# Reading a nanobody interface on an FHA domain

The binder covers a patch of strands and loops on an FHA domain-containing protein from Pseudoalteromonas. On this surface, valines and leucines lie among polar side chains, an aspartate and a glycine.

Target sequence: MAHLLLAQTNDHILLKPLHRFGRAQDEVDTQVFGIEISRHHAVIVWTGEQWMLKDISKNGVFVNQVKISPEVDTVLSLGDVITFSDLHPHSFVVSSLAPPKQSG

Starting binder, a 126-residue nanobody: EVQLLESGGGLVQPGGSLRLSCAASGFDFDDVNDNWVRQAPGKGPEWVSGIIGRPGDTYYADSVQGRFTISRDNSKNTLYLQMNSLRAEDTAVYYCARRPSRYDIGGQVRLSDKSRGQGTLVTVSS

Backbone model:
């Protein structure tokens, strides 16, 4: 299973094949707090071959301290550091990119 | 062209310690995400630890948390991994891997695994 490490708490976030991030607790798979966080902020998706990150936010998604383009899916690699805001940098480290269950 | 040279591997007993080094040359070190990745025989690559930014935020895989310490000496352009309390499951070839924090203009994020060295073998055996 692919997972992210939330650096501030050492929690692991197990990635669903379509994993939603944002402030709207009932509408996402992982809630991310902060006034700068969109209700629907980002999606990480398994394409059948690789894990991709998509920015759907108002204020941006950052990988390795670089703002990514909302128009282009970003291929994730081990050790990438994802932050969903430059104001509240909760660091999510790509600690595993294993395919979804039974693809292992 | 960036060149990375890992060293410091060897044979060690369980519970022992090793310090790995990765010397880098050929590129400006501002805004670099440096990582240690290991690969055991017959297994895929496993992320171990990373350091990013200035002065450097550090991150660790659960399997090594509390036992390994990543550090970087920017004046010597060298990345380190201090490995303590080694276990048989730590046996692997260890690679340093460099990913620039800056990406192409236009916001495309492109990560290259070609920015790694040949590796240094760590064997933990009784």
């Amino acid at each position: 299973m692919a997972h992210l490490l939330l650096a501030q708490t050492n929690d692991h976030i197990l990635l669903k094949p379509l994993h939603r991030f944002g402030r709207a607790q009932d509408e996402v798979d992982t809630q991310v707090f902060g006034i700068e966080i969109s209700r629907h902020h980002a999606v990480i998706v398994w394409t059948g071959e690789q894990w991709m990150l998509k920015d759907i936010s108002k204020n941006g998604v950052f990988v390795n301290q670089v703002k990514i383009s909302p128009e282009v899916d970003t291929v994730l690699s081990l050790g990438d550091v994802i932050t969903f805001s430059d104001l509240h940098p909760h660091s999510f480290v790509v600690s595993s990119l294993a395919p979804p269950k039974q693809s292992g | 062209e960036v060149q990375l040279l890992e060293s410091g591997g060897g044979l060690v007993q369980p519970g022992g310690s090793l310090r790995l080094s990765c010397a880098a040359s050929g590129f400006d070190f501002d805004d670099v995400n440096d990582n240690w990745v290991r690969q055991a025989p017959g297994k895929g690559p496993e992320w171990v630890s990373g350091i990013i930014g200035r002065p450097g935020d550090t991150y660790y895989a659960d399997s090594v948390q509390g036992r390994f310490t990543i550090s970087r000496d920017n004046s010597k352009n060298t990345l380190y991994l201090q490995m303590n309390s080694l276990r048989a499951e730590d046996t692997a070839v260890y690679y340093c891997a460099r990913r620039p924090s800056r990406y192409d203009i236009g916001g495309q994020v492109r990560l290259s695994d070609k920015s790694r060295g040949q590796g240094t073998l760590v064997t933990v055996s009784s």

Nothing here is measured: the structures are predicted, and each effect on binding is a computed judgment of the modelled interface. Numbering runs sequentially along each chain and follows no antibody scheme. Each variant is made from the best design so far, the incumbent, and compared with it.

## CDR3 beside the target's Asn64 loop

The binder's Ser101 only grazes target Asn64 and Val66. Does serine 101 to proline compromise recognition of the target?

Result: Yes, predicted recognition is compromised, and the starting design stays. The variant cannot be placed reliably on the target. Proline restricts the backbone and removes an amide hydrogen, which may disturb the shape of CDR3.

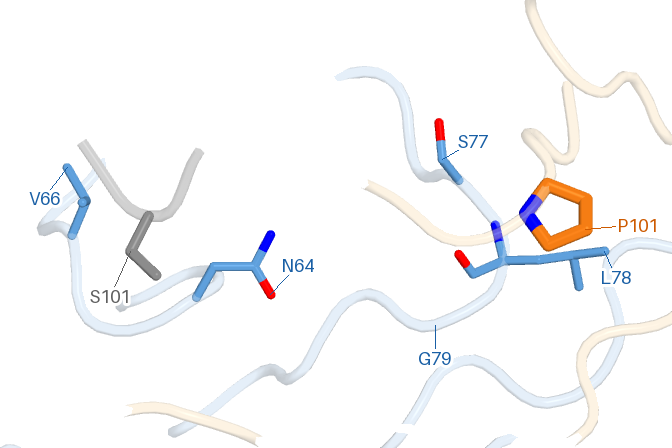
Serine 101 to proline, overlaid on the earlier pose, with the old side chain gray, the new one orange, and target residues including Asn64 and Val66 blue. In every panel, a dashed line is a polar contact in that particular model; the discussion ignores those that don't recur across predictions.

## CDR2 and CDR1 across the target's strands and loops

In CDR2, Tyr59 lies against target Ala7, Ser91 and Val93 and hydrogen-bonds to that serine. Weaker or stronger: the binder with tyrosine 59 to glutamate?

Result: Much weaker, by prediction, with no dependable binding arrangement. Glutamate probably fails because it puts a charge where a broad ring covered largely nonpolar surface.

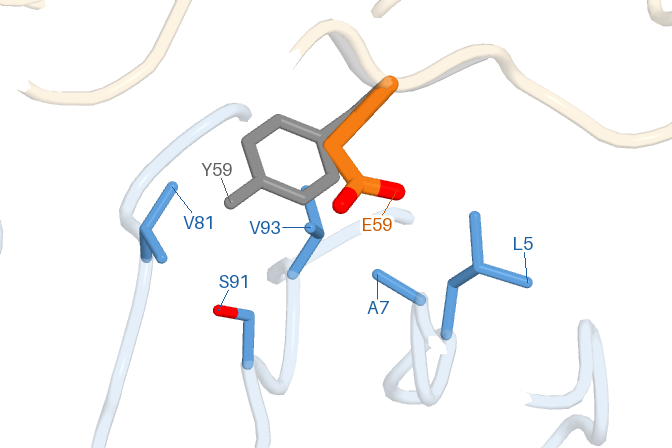
Tyrosine 59 to glutamate, overlaid on the earlier pose beside target Ala7, Ser91 and Val93.

Also in CDR2, Ile52 rests against target Asn64, Gln65 and Val81. With isoleucine 52 to tryptophan, would the binder hold on more firmly?

Result: No, it is predicted to hold far less firmly, and its position becomes uncertain. The large indole ring likely does not fit the space that isoleucine occupies.

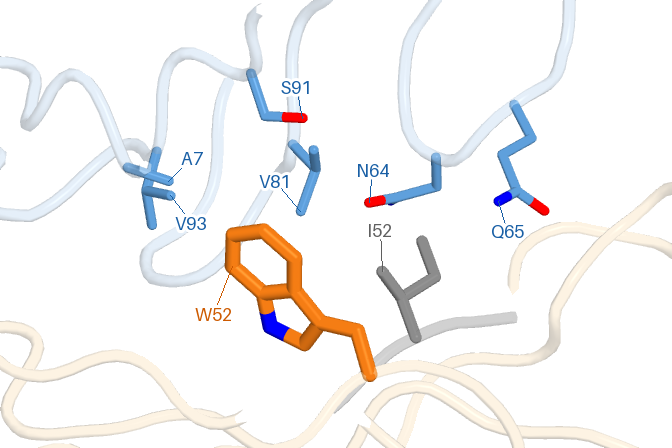
Isoleucine 52 to tryptophan, with target residues including Asn64, Gln65 and Val81.

In CDR1, Asn35 sits against target Gly79. How would you classify binding after asparagine 35 to phenylalanine: increased, decreased or unchanged?

Result: Greatly decreased in the prediction, which offers no trustworthy contacts. Glycine lets a partner come close to the target's backbone, and a phenyl ring may obstruct that approach.

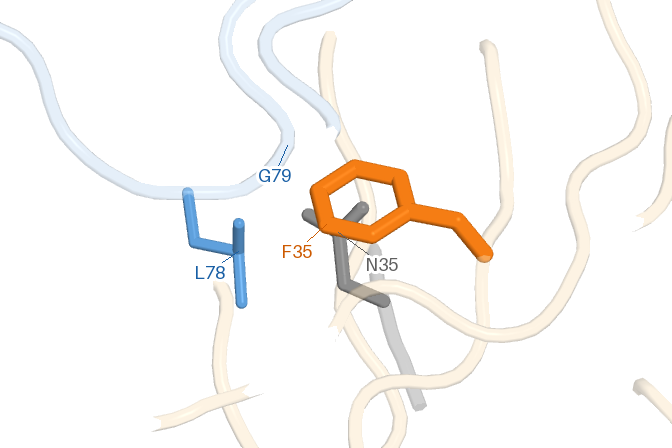
Asparagine 35 to phenylalanine beside target Leu78 and Gly79.

Return to the binder's Ile52 and its target neighbours Asn64, Gln65 and Val81. Does isoleucine 52 to valine raise, lower or preserve binding?

Result: It raises predicted binding, and this variant becomes the incumbent. Val52 meets the same target residues, so the contacts alone do not explain the gain. Valine keeps the branched, nonpolar shape with one carbon fewer, perhaps easing a tight fit.

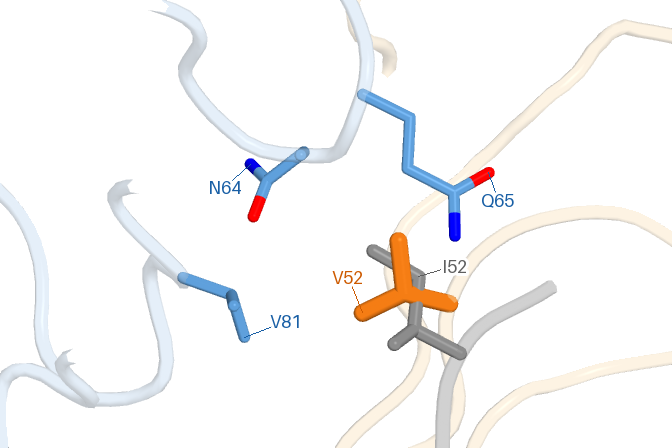
Isoleucine 52 to valine among target Asn64, Gln65 and Val81.

Next door, the binder's Gly53 just brushes target Gln65. Is glycine 53 to alanine worth synthesizing if you want tighter binding?

Result: No, it is expected to bind far worse, and no clear bound arrangement emerges. There may be no room for a methyl group, or CDR2 may need backbone angles that only glycine adopts easily.

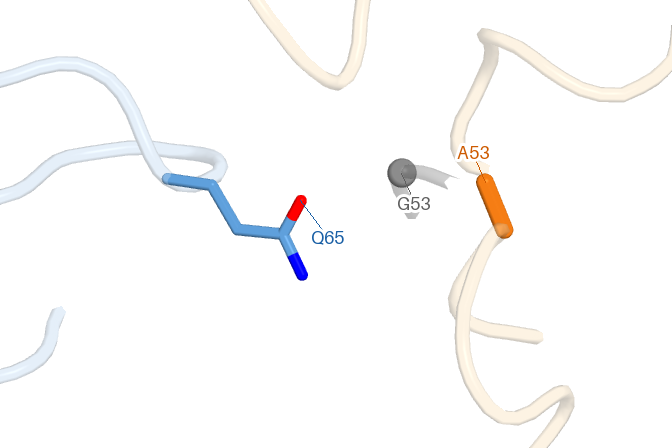
Glycine 53 to alanine near target Gln65.

The binder's Asn33 touches target Asn64 and hydrogen-bonds both to it and to the backbone of target Gly79. Binder Tyr59 now covers target Ala7, Val81, Ser91 and Val93. Do asparagine 33 to threonine and tyrosine 59 to tryptophan together compromise recognition?

Result: Yes, predicted recognition suffers severely, leaving the new contacts unknown. Threonine may be too short for asparagine's hydrogen bonds, and tryptophan may be too bulky, but neither can be blamed separately.

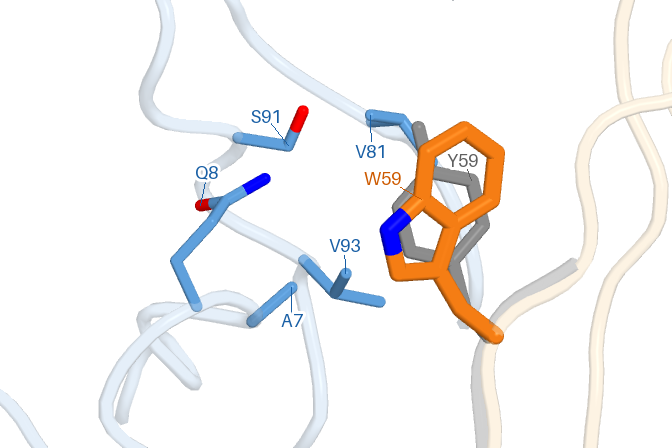
Tyrosine 59 to tryptophan, overlaid on the earlier pose near target Ala7, Val81, Ser91 and Val93.

Consider the binder's Tyr59 alone, over that same patch. Is binding weaker or stronger with tyrosine 59 to leucine?

Result: Far weaker, as computed, and the binder finds no convincing placement. Since both leucine and glutamate lose, avoiding a charge seems insufficient. The patch probably favors tyrosine's flat ring, its reach and perhaps its hydroxyl.

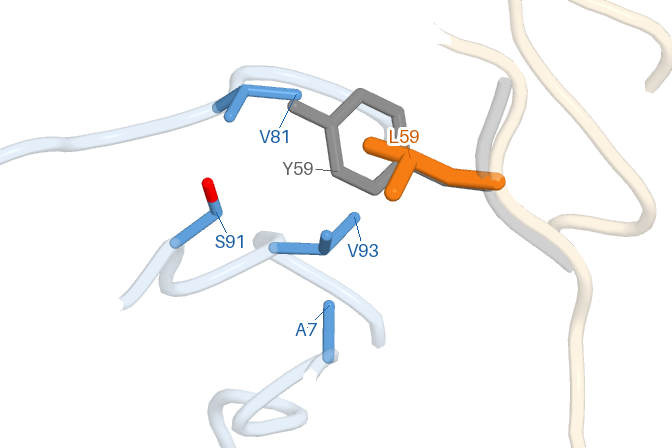
Tyrosine 59 to leucine, overlaid on the earlier pose with target Ala7, Val81, Ser91 and Val93.

In the incumbent, Asn35 lightly touches target Leu78 and Gly79, while Val52 meets target Asn64, Gln65 and Val81. Would asparagine 35 to serine with valine 52 to isoleucine give a firmer hold?

Result: No, the predicted hold is much looser and its geometry unresolved. Isoleucine has already ranked below valine, so it plausibly contributes. The share due to serine cannot be separated.

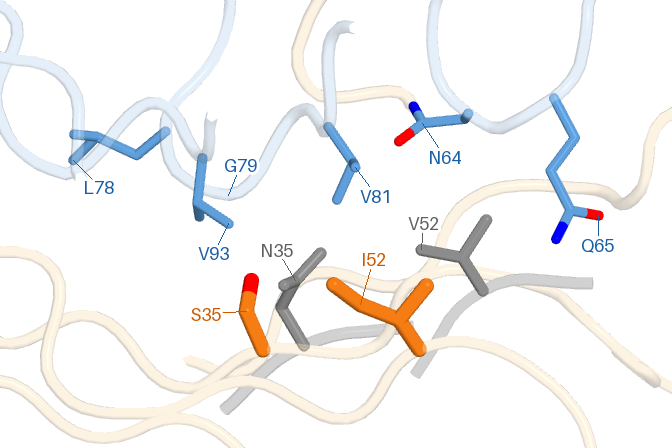
Asparagine 35 to serine and valine 52 to isoleucine, with target residues including Asn64, Gly79 and Val81.

## In and around the contacts with target Asn64, Gly79 and Asp80

Asp31, in CDR1, makes no lasting contact with the target. After aspartate 31 to proline, is binding increased, decreased or unchanged?

Result: Predicted binding is increased, and Pro31 joins Val52 in the incumbent. Proline makes no lasting contact either, so any explanation is indirect. It may steady CDR1 in a shape that presents nearby Asn33 well, or losing the charge may help.

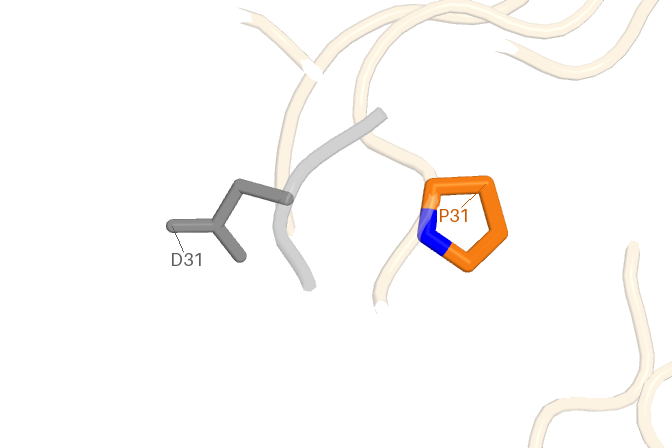
Aspartate 31 to proline, with the old binder overlaid on the new pose.

The binder's Arg99, in CDR3, forms a salt bridge with target Asp80, and its Gly53 still skims target Gln65. Does glycine 53 to alanine with arginine 99 to leucine compromise recognition?

Result: Yes, modelled recognition is badly compromised. Leu99 cannot form the salt bridge and only grazes target Asn64, while Ala53 has no stable contact. Binder Arg54 gains a backbone hydrogen bond to target Gln65, but Val52 loses its packing against the target. The alanine was already damaging alone, so the cost of removing arginine remains uncertain.

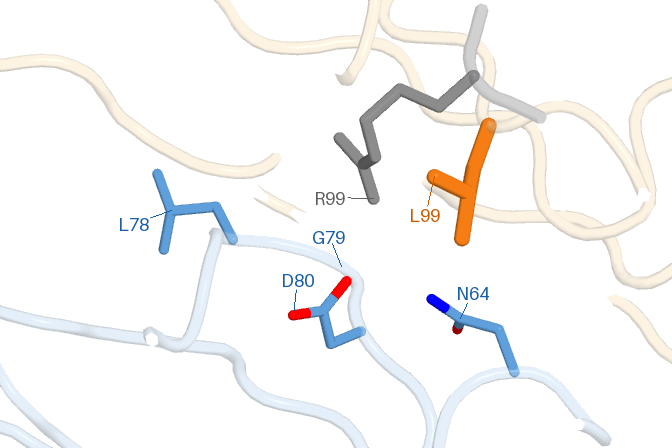
Arginine 99 to leucine, with target Asn64, Leu78, Gly79 and Asp80.

The incumbent's Val52 lies against two polar target residues, Asn64 and Gln65, and the nonpolar Val81. Weaker or stronger: the binder with valine 52 to threonine?

Result: Much weaker in the prediction, with no reliable fit to inspect. Threonine has nearly valine's shape but trades a methyl for a hydroxyl. That suggests the position needs nonpolar packing despite its polar neighbours.

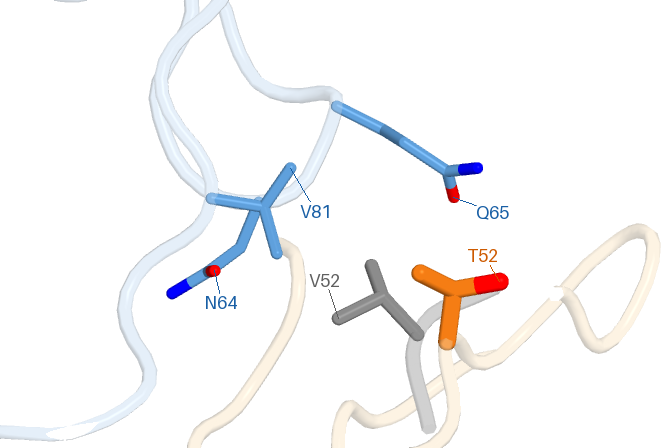
Valine 52 to threonine beside target Asn64, Gln65 and Val81.

With Pro31 present, binder Asn35 rests on target Gly79, and Val52 keeps its usual partners. In this setting, would asparagine 35 to serine plus valine 52 to isoleucine hold the target more firmly?

Result: No, the predicted hold is again far less firm, and the placement is doubtful. Whatever proline contributes, it does not appear to rescue this pair.

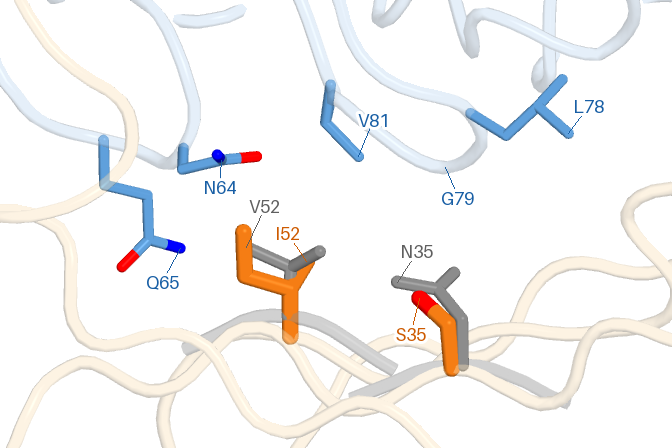
Asparagine 35 to serine and valine 52 to isoleucine near target Asn64, Gln65, Leu78, Gly79 and Val81.

Now take the binder's Asn35 by itself, still against target Gly79. Does asparagine 35 to aspartate raise, lower or preserve binding?

Result: It sharply lowers predicted binding, and no well-defined complex results. Size hardly changes, so the likely trouble is burying a negative charge near the target's backbone or losing the amide's hydrogen-bond donor.

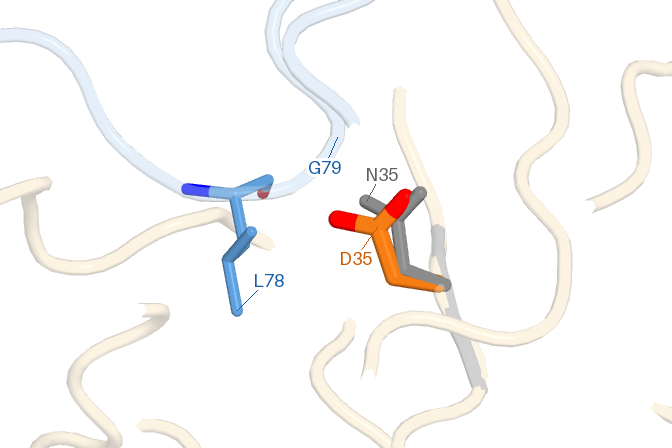
Asparagine 35 to aspartate, overlaid on the earlier pose beside target Leu78 and Gly79.

## The middle of CDR3

The binder's Gly107 has no persistent contact with the target. For tighter binding, is glycine 107 to alanine worth making?

Result: Probably not; predicted binding looks about the same, and the incumbent keeps glycine. Ala107 also stays out of steady contact. Binder Gln108 gains a hydrogen bond to target Ser77, a reminder that an added bond need not bring a net benefit.

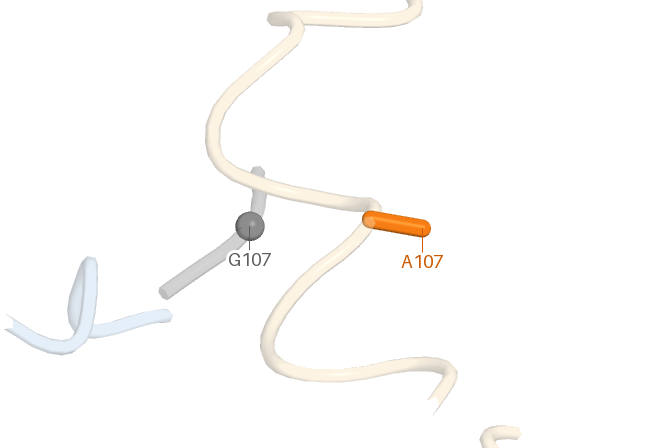
Glycine 107 to alanine, with the old binder overlaid on the new pose.

Nearby, binder Ile105 and Gly106 likewise lack steady target contacts. Do isoleucine 105 to serine and glycine 106 to asparagine together compromise recognition?

Result: No, predicted recognition improves greatly, and both replacements enter the incumbent. Neither new residue holds the target directly. However, binder Arg99 gains hydrogen bonds to target Ser77 and the backbone of target Val75, along with packing against target Asp80. The pair may reshape CDR3 so that the arginine seats better, though neither replacement can take the credit alone.

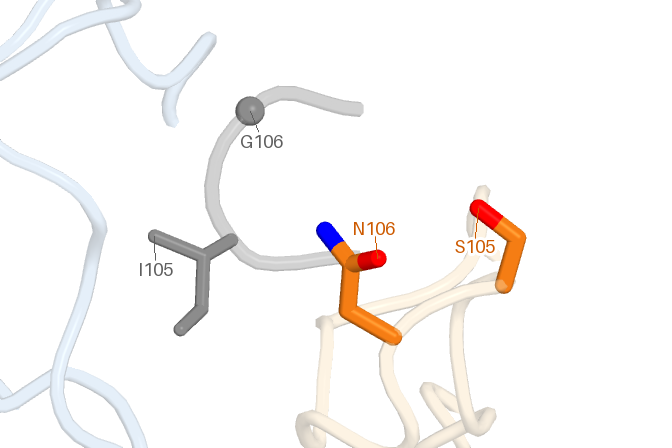
Isoleucine 105 to serine and glycine 106 to asparagine, with the old binder overlaid on the new pose.

## CDR1 and CDR2 at target Asn64 and Gln65

Binder Val32 leans on target Asn64, and binder Val52 on target Asn64, Gln65 and Val81. Is the binder weaker or stronger with valine 32 to glycine and valine 52 to alanine?

Result: Far weaker, by prediction. Neither smaller residue keeps a steady contact, and binder Arg99 loses its packing against target Asp80. Trimming both valines probably removes too much contact surface, although their separate costs are unknown.

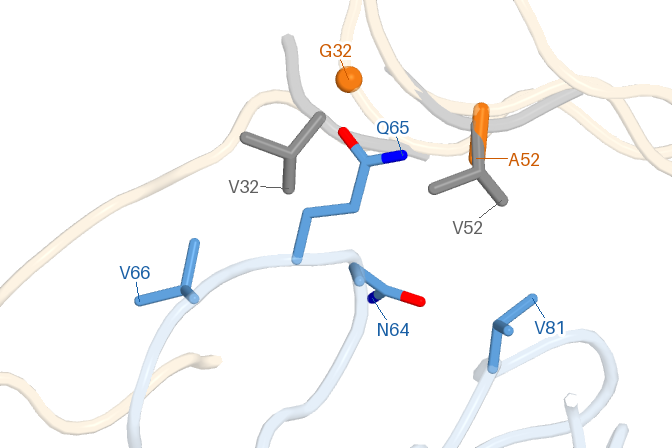
Valine 32 to glycine and valine 52 to alanine, with target Asn64, Gln65, Val66 and Val81.

The binder's Gly53 remains in glancing contact with target Gln65. Would glycine 53 to threonine make the binder hold on more firmly?

Result: No, much less firmly in the prediction, and the binder shifts on the target. Thr53 has no steady contact, and Val52 loses its packing. Binder Val37 now meets target Leu78, and binder Arg99 meets target Asn64, without making up the loss. As with alanine, a side chain here seems to disrupt the seating of CDR2.

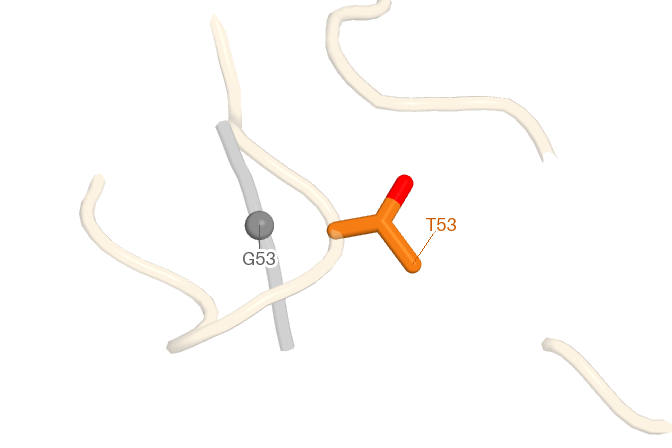
Glycine 53 to threonine, with the old binder overlaid on the new pose.

## The whole interface

The best design carries aspartate 31 to proline, isoleucine 52 to valine, isoleucine 105 to serine and glycine 106 to asparagine. It is predicted to bind far better than the start, and its interface is modelled with confidence.

Its sequence: EVQLLESGGGLVQPGGSLRLSCAASGFDFDPVNDNWVRQAPGKGPEWVSGIVGRPGDTYYADSVQGRFTISRDNSKNTLYLQMNSLRAEDTAVYYCARRPSRYDSNGQVRLSDKSRGQGTLVTVSS

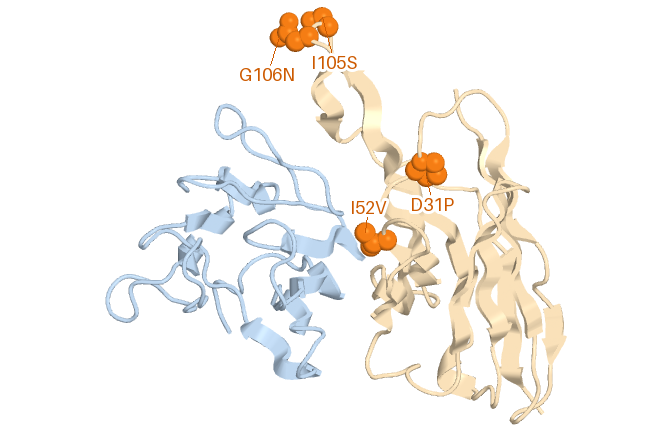
The final complex, with the target pale blue, the binder pale orange, and side chains that differ from the start as orange spheres.

What does this target want from a binder? The predictions favor closely fitted packing: a small, branched, nonpolar valine at binder position 52 against target Asn64, Gln65 and Val81, and tyrosine at 59 across target Ala7, Val81, Ser91 and Val93. Binder Val32 adds contact with target Asn64. Framework Pro45 and Trp47 cover target Leu78, and CDR3 Val109 and Leu111 cover target Val66, though these four binder positions are untested.

The favored design also has well-placed polar groups. Binder Asn33 hydrogen-bonds to target Asn64 and Gly79, the neutral Asn35 sits against that glycine, and Arg99 pairs with target Asp80. The case for Asn33 and Arg99 rests on contacts and paired replacements only. Loop shape appears to matter too, with the predictions favoring Pro31, Gly53, and Ser105 together with Asn106, all with little or no target contact.

The predictions argue against bulk or polarity at binder position 52, a side chain at 53, a ring or negative charge at 35, glutamate or leucine at 59, proline at 101, and shrinking positions 32 and 52 together.